The target is an Ig-like domain of human neuroplastin, a cell-surface glycoprotein. The site spans strand residues and neighbouring loops, mixing aromatic, polar and charged side chains.

Target sequence: PRIVTSEEVIIRDSPVLPVTLQCNLTSSSHTLTYSYWTKNGVELSATRKNASNMEYRINKPRAEDSGEYHCVYHFVSAPKANATIEVK

The binder is a 116-residue nanobody that starts as: QLQLVESGGGLVQAGGSLRLSCTASGSTYEMGWFRQGPGKEREFVAVINWGNGITYYVDSVKGRFTISRDNAKNTLYLQMNSLKSEDTAVYYCAAELLGELRFSYWGKGTRVTVSS

The two are predicted to dock like this:
């Protein structure tokens, strides 16, 4: 499977603007069951869905929102796939 | 080896309810239910993370099925309400251990038949 992501995301404090992380599962021969986001290895609540296109929005980014984010895709009969987006 | 034993299947009329159980012989990271209807491929039904309790359901069962766990008994549950004929299937309990990349452990299944 192939995952296309947002590249590195930079948080700014002047002005404070929303940031959106994106992943898109563009190619897979396997059936997707569910997907979700993690930050620094910890699953972000309310992000589970069954979608090839995944977005995670941070409306008012703060320094503690920086970290290593992953979009994770689960399949019926294949290993998980993921991609990494660094937020600084 | 982790073993998973399902129970609770049976025959029920449409609109009825059943509760499935799955007892695990050891610790798990993620557990879920899959089902296989007559002449169909196995499909995802619901999942729960054993530690944080986060769940997800296939759309066709949302609002009707509830997945839950009892950590003290190492038991996974599926409460099935408002059952429909299309819910007829063999239901399988599945588990993923910490560090694994997929559901590697499966029960033998428990049969649910919904009659009209």
């Amino acid at each position: 499977p192939r995952i296309v992501t947002s590249e590195e995301v930079i948080i700014r404090d002047s002005p404070v603007l929303p940031v959106t992380l994106q992943c898109n599962l563009t190619s897979s021969s396997h059936t997707l069951t569910y997907s979700y986001w993690t930050k620094n290895g910890v699953e972000l609540s309310a992000t589970r869905k069954n979608a090839s296109n995944m977005e995670y929005r941070i409306n008012k980014p703060r320094a503690e929102d920086s970290g290593e984010y992953h979009c994770v895709y689960h399949f019926v009969s294949a290993p998980k796939a993921n991609a990494t987006i660094e937020v600084k | 080896q982790l073993q998973l034993v399902e129970s609770g299947g049976g025959l029920v009329q449409a609109g009825g309810s059943l509760r499935l159980s799955c007892t695990a012989s050891g610790s798990t990271y993620e557990m879920g239910w899959f089902r296989q209807g007559p002449g169909k491929e196995r499909e995802f039904v619901a999942v729960i993370n054993w530690g944080n309790g986060i769940t997800y359901y296939v759309d066709s069962v949302k609002g009707r099925f509830t997945i839950s766990r009892d950590n003290a008994k190492n038991t996974l549950y599926l409460q099935m309400n408002s059952l429909k004929s299309e819910d007829t299937a063999v239901y399988y309990c599945a588990a993923e251990l910490l560090g694994e990349l997929r559901f590697s452990y499966w029960g033998k299944g428990t049969r649910v038949t919904v009659s009209s």

Numbering runs sequentially along each chain rather than following an antibody scheme. All structures and binding effects here are computed predictions, not measurements.

At the start, binder Phe44, Val47, Tyr56 and Phe103 gather around target Tyr34. Binder Glu30 hydrogen-bonds to that tyrosine and forms a salt bridge with target Arg48. Every swap is made in the binder, on the current lead, meaning the best design so far.

## Mutant 1

Does swapping leucine 98 to glutamate and arginine 102 to proline weaken or strengthen the grip on the target?

It is predicted to weaken it greatly. Binder Leu98 has no steady partner, while Arg102 rests against target Ala78 and Pro79. The mutant has no reliable placement on the target. Proline may restrict the binder's loop, but neither swap can be blamed alone.

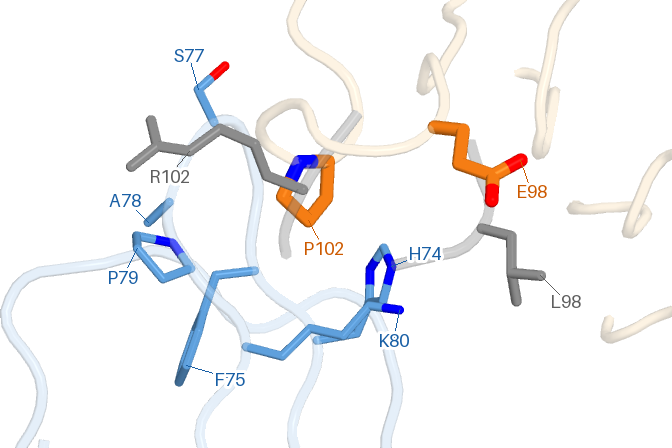
Leucine 98 to glutamate and arginine 102 to proline near target Ala78, Pro79 and Lys80, with old side chains gray, new ones orange and target residues blue. In every panel, a dashed line is a polar contact in that particular model; the description keeps to bonds found in a majority of the models.

## Mutant 2

What happens to binding in the glutamate 96 to alanine mutant?

It likely drops sharply. Binder Glu96 forms a salt bridge with target Lys80, and with alanine no convincing complex emerges. Alanine removes both charge and bulk, so either loss could be responsible.

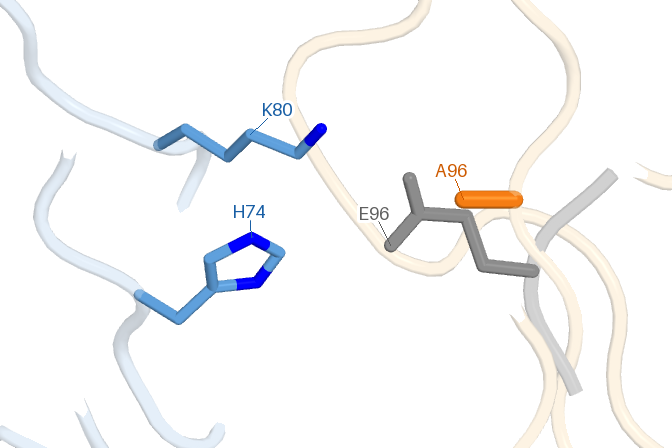
Glutamate 96 to alanine, with target His74 and Lys80.

## Mutant 3

What does glutamate 100 to aspartate do to binding?

Nothing notable; predicted binding holds steady. Both acids only graze target Lys80, so shortening the side chain probably costs little. Binder Glu96 and Phe103 gain contacts with target His74, without evident benefit, and the swap is not kept.

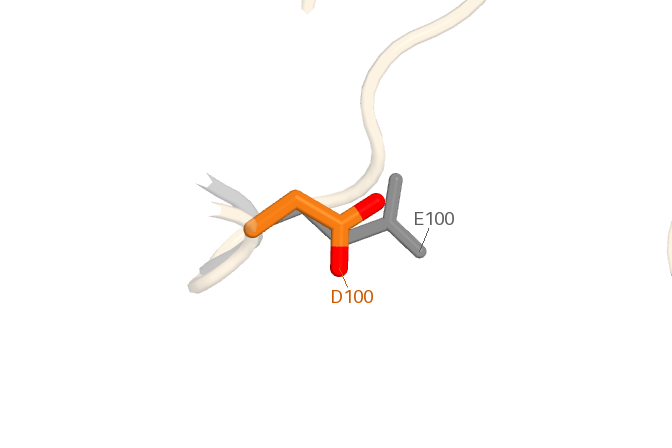
Glutamate 100 to aspartate, with no target residue close enough to draw.

## Mutant 4

Would the asparagine 49 to alanine mutant be predicted to bind more weakly than the current lead, or more strongly?

More weakly, most likely. Binder Asn49 only brushes target Arg48, yet the mutant cannot be placed with confidence. So slight a contact does not explain the loss.

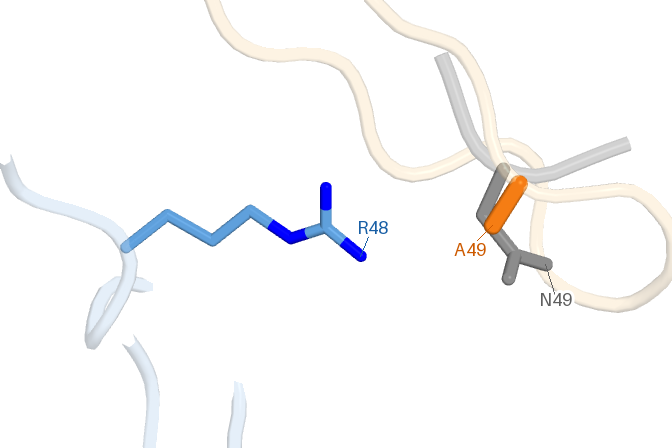
Asparagine 49 to alanine, with target Arg48.

## Mutant 5

What happens to binding when the binder carries arginine 102 to alanine?

Binding probably stays level. Packing against target Ala78 and Pro79 dwindles to a light touch, which suggests that arginine's length and charge are dispensable here. The current lead is unchanged.

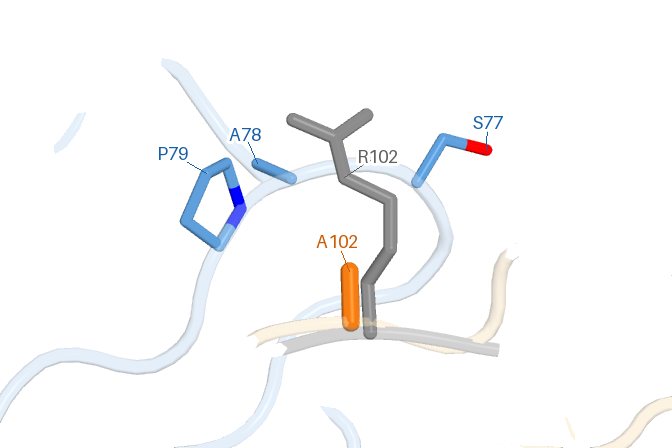
Arginine 102 to alanine, with target Ser77, Ala78 and Pro79.

## Mutant 6

Can I order tyrosine 56 to methionine without worrying about losing binding?

No, binding likely drops. Binder Tyr56 lies against target Tyr34, Arg48, Lys49 and Asn50, and hydrogen-bonds to the Asn50 backbone. The mutant finds no dependable position, plausibly because flexible methionine offers neither a flat ring nor a hydroxyl.

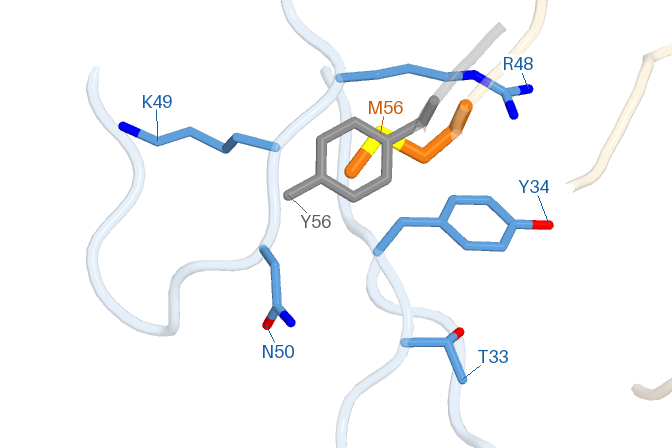
Tyrosine 56 to methionine, with target Tyr34, Arg48, Lys49 and Asn50.

## Mutant 7

Does isoleucine 54 to glycine, with arginine 102 to proline, weaken or strengthen the grip?

It weakens the predicted grip severely. Binder Ile54 contacts target Glu43 and Arg48, and binder Arg102 contacts target Ala78 and Pro79; the mutant's arrangement is uncertain. Glycine removes a packing side chain and proline constrains the backbone, so either could contribute.

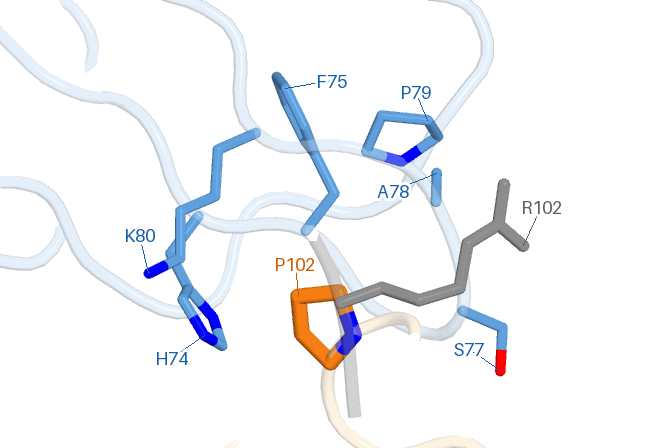
Arginine 102 to proline, with target His74, Ala78, Pro79 and Lys80.

## Mutant 8

What happens to binding with glutamate 96 to proline and arginine 102 to methionine?

It likely falls steeply. No trustworthy complex remains to show the new contacts. Proline cannot keep the salt bridge to target Lys80 and may distort the binder's backbone. Since position 102, beside target Ala78 and Pro79, tolerates alanine, proline is the likelier culprit, though it is not tested alone.

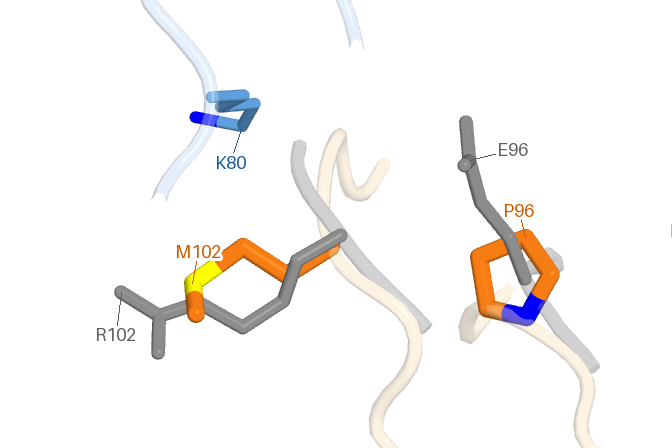
Glutamate 96 to proline and arginine 102 to methionine near target Lys80, with the old binder laid onto the new pose.

## Mutant 9

What does arginine 102 to tyrosine do to binding?

Nothing notable; binding is expected to hold. Tyrosine covers target Ala78 and Pro79 as arginine does. Binder Glu96 and Phe103 pick up target His74, while binder Tyr56 loses its packing on target Asn50. The swap is left behind.

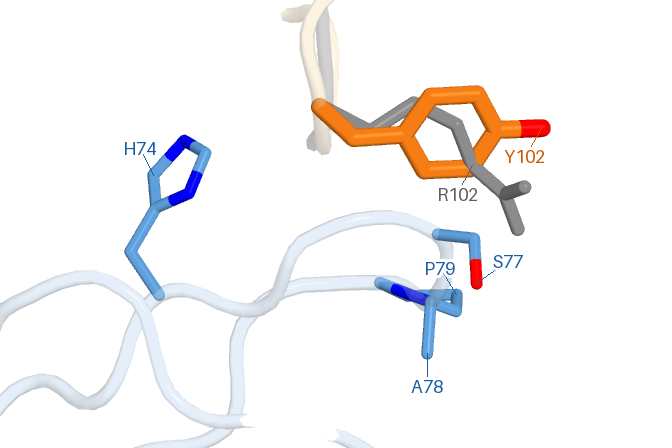
Arginine 102 to tyrosine, with target His74, Ala78 and Pro79.

## Mutant 10

Would threonine 28 to valine with arginine 102 to phenylalanine make predicted binding weaker or stronger?

Probably neither; it is roughly equal. Binder position 28 makes no lasting contact either way. Phenylalanine sits on target Ala78 and Pro79, with the same gains and loss elsewhere as tyrosine, so a ring seems to add little. The starting design remains the current lead.

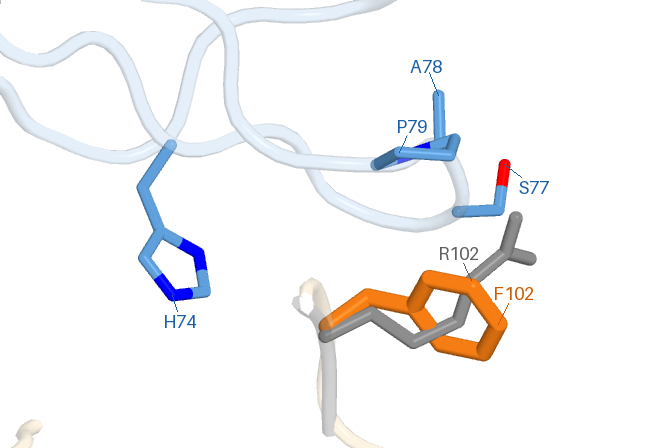
Arginine 102 to phenylalanine, with target His74, Ala78 and Pro79.

## Mutant 11

What happens when the binder carries tyrosine 56 to tryptophan and leucine 101 to tyrosine?

Binding probably deteriorates. Binder Trp56 hydrogen-bonds to the backbone of target Thr33 instead of Asn50 and leaves target Arg48. Binder position 101 trades packing on target Pro79 and a backbone hydrogen bond with Lys80 for contacts with target Thr38 and Val72. The whole binder shifts, perhaps to accommodate the larger rings, though their effects cannot be separated.

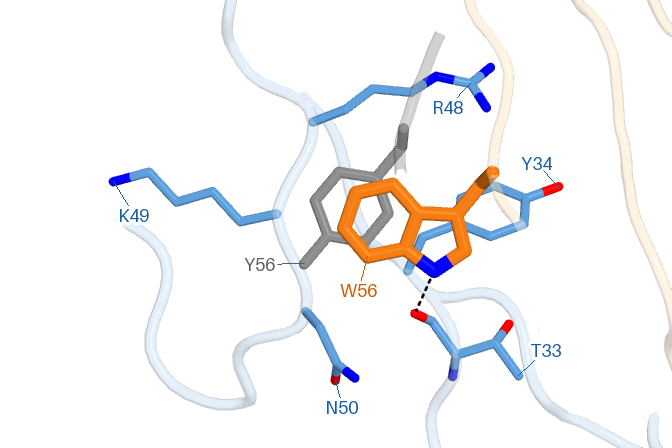
Tyrosine 56 to tryptophan, with target Thr33, Tyr34, Arg48 and Asn50.

## Mutant 12

Can I order tryptophan 50 to threonine without worrying about losing binding?

Yes, binding is predicted to improve, and this becomes the current lead. Neither residue touches the target consistently, so the contacts leave the gain unexplained.

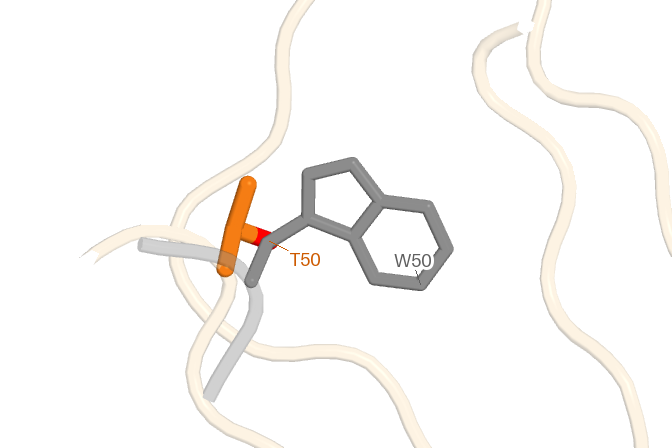
Tryptophan 50 to threonine, with no target residue close enough to draw.

## Mutant 13

Does isoleucine 54 to tyrosine weaken or strengthen the grip?

It strengthens the modelled grip. Tyrosine keeps the contacts with target Glu43 and Arg48 and also reaches Ser45. A broad ring probably covers this target loop better than a short, branched chain. Tyr54 joins Thr50 in the current lead.

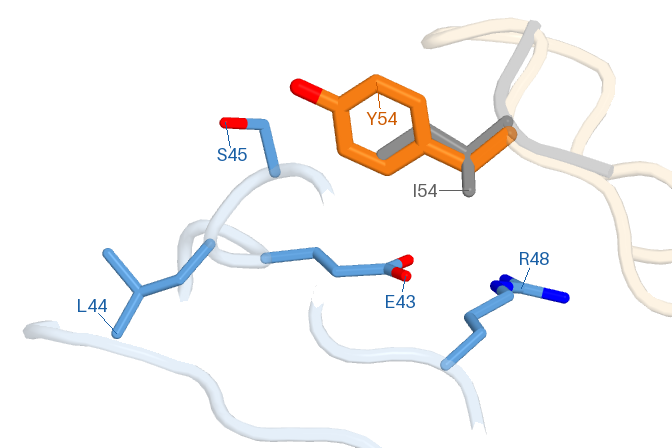
Isoleucine 54 to tyrosine, with target Glu43, Ser45 and Arg48.

## Mutant 14

What happens to binding with glutamate 96 to leucine and arginine 102 to methionine?

It likely rises slightly, and both swaps are kept. Binder Leu96 gives up the salt bridge to target Lys80 and just grazes target His74. Binder Met102 adds target Ser77 to the Ala78 and Pro79 contacts, and binder Leu101 now packs against target Lys80. The bridge therefore looks replaceable. Leucine may supply bulk that alanine lacks without proline's constraint, but neither swap earns sole credit.

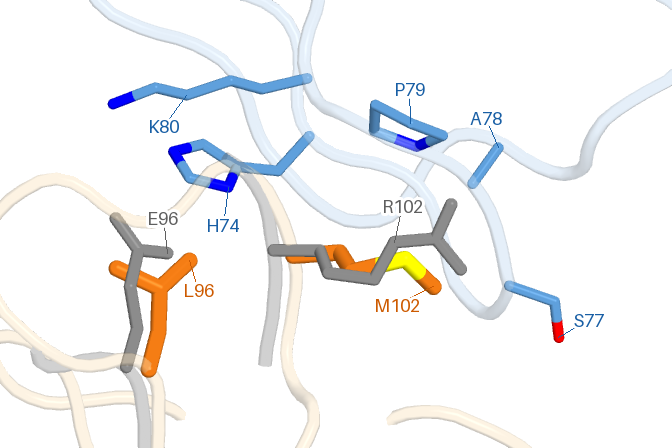
Glutamate 96 to leucine and arginine 102 to methionine, with target His74, Ser77, Pro79 and Lys80.

## Mutant 15

What do glycine 51 to valine and tyrosine 54 to phenylalanine do to binding?

They strengthen predicted binding slightly, and both carry forward. Binder position 51 has no stable contact before or after. Phenylalanine retains target Glu43, Ser45 and Arg48, suggesting the hydroxyl is unnecessary. The contacts do not reveal which swap helps.

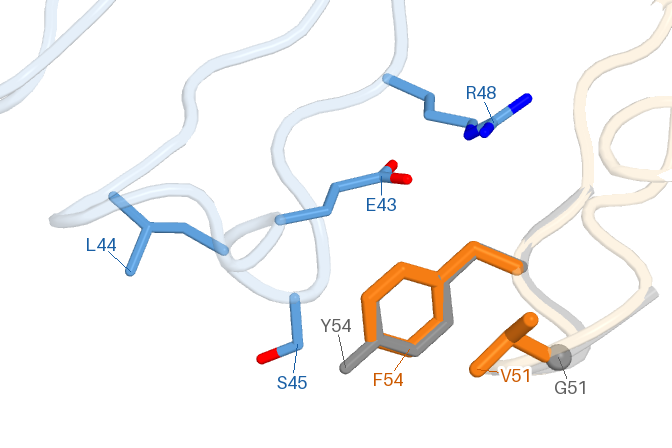
Glycine 51 to valine and tyrosine 54 to phenylalanine, with target Glu43, Ser45 and Arg48.

## Mutant 16

Would the phenylalanine 54 to glycine mutant be expected to bind more weakly than the current lead, or more strongly?

Far more weakly, most likely. Packing across target Glu43, Ser45 and Arg48 shrinks to a faint touch on Arg48. This supports the idea that the ring's surface matters, and binder Phe54 stays.

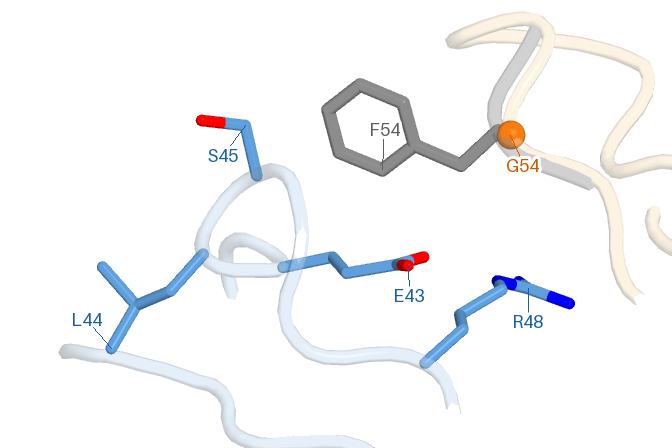
Phenylalanine 54 to glycine, with target Glu43, Ser45 and Arg48.

## Mutant 17

What happens when the binder carries valine 47 to leucine and phenylalanine 54 to leucine?

Binding probably deteriorates badly, so neither swap is kept. Binder Val47 sits against target Tyr34 and binder Phe54 against target Glu43, Ser45 and Arg48, whereas the mutant has no credible placement. Leucine may crowd the first spot or cover the second poorly.

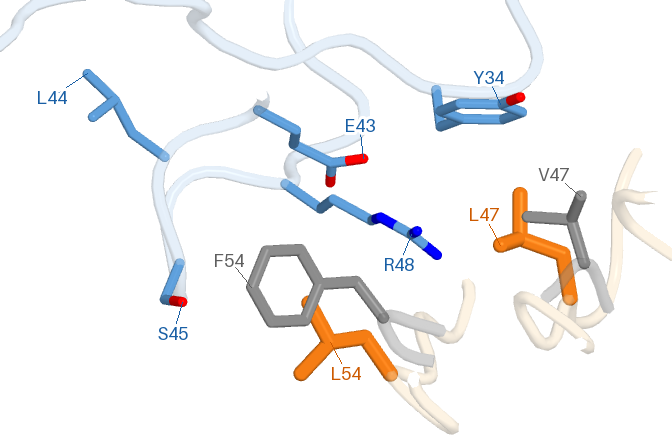
Valine 47 to leucine and phenylalanine 54 to leucine, with target Tyr34, Glu43, Ser45 and Arg48.

## What the target wants

The best design overall is: QLQLVESGGGLVQAGGSLRLSCTASGSTYEMGWFRQGPGKEREFVAVINTVNGFTYYVDSVKGRFTISRDNAKNTLYLQMNSLKSEDTAVYYCAALLLGELMFSYWGKGTRVTVSS

It carries Thr50, Val51, Phe54, Leu96 and Met102. It is predicted to bind far better than the start, with moderate confidence in the modelled interface.

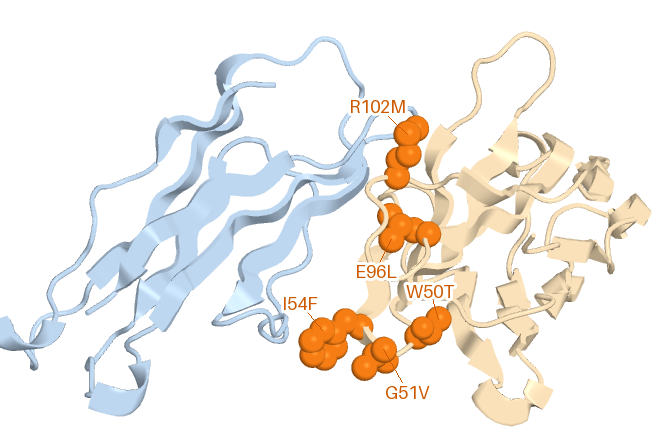
The final complex, with the target pale blue, the binder pale orange and side chains that differ from the start as orange spheres.

The predictions favor an aromatic ring at binder position 54, across target Glu43, Ser45 and Arg48, and tyrosine at binder position 56, against target Tyr34 and the Asn50 backbone. Binder Phe44, Val47 and Phe103 complete the hydrophobic surround of target Tyr34, binder Glu30 pairs with target Arg48, and binder Leu101 holds the backbone of target Lys80, although none of these five is tested alone.

Elsewhere in the binder, they favor keeping Asn49 and choosing threonine over tryptophan at 50. Position 102 accepts varied side chains, and 96 accepts glutamate or, alongside Met102, leucine. They argue against glycine at 54, methionine at 56 and alanine at 49 or 96. On the less certain evidence of paired swaps, they also disfavor proline at 96 or 102, Trp56 with Tyr101, and leucine at both 47 and 54.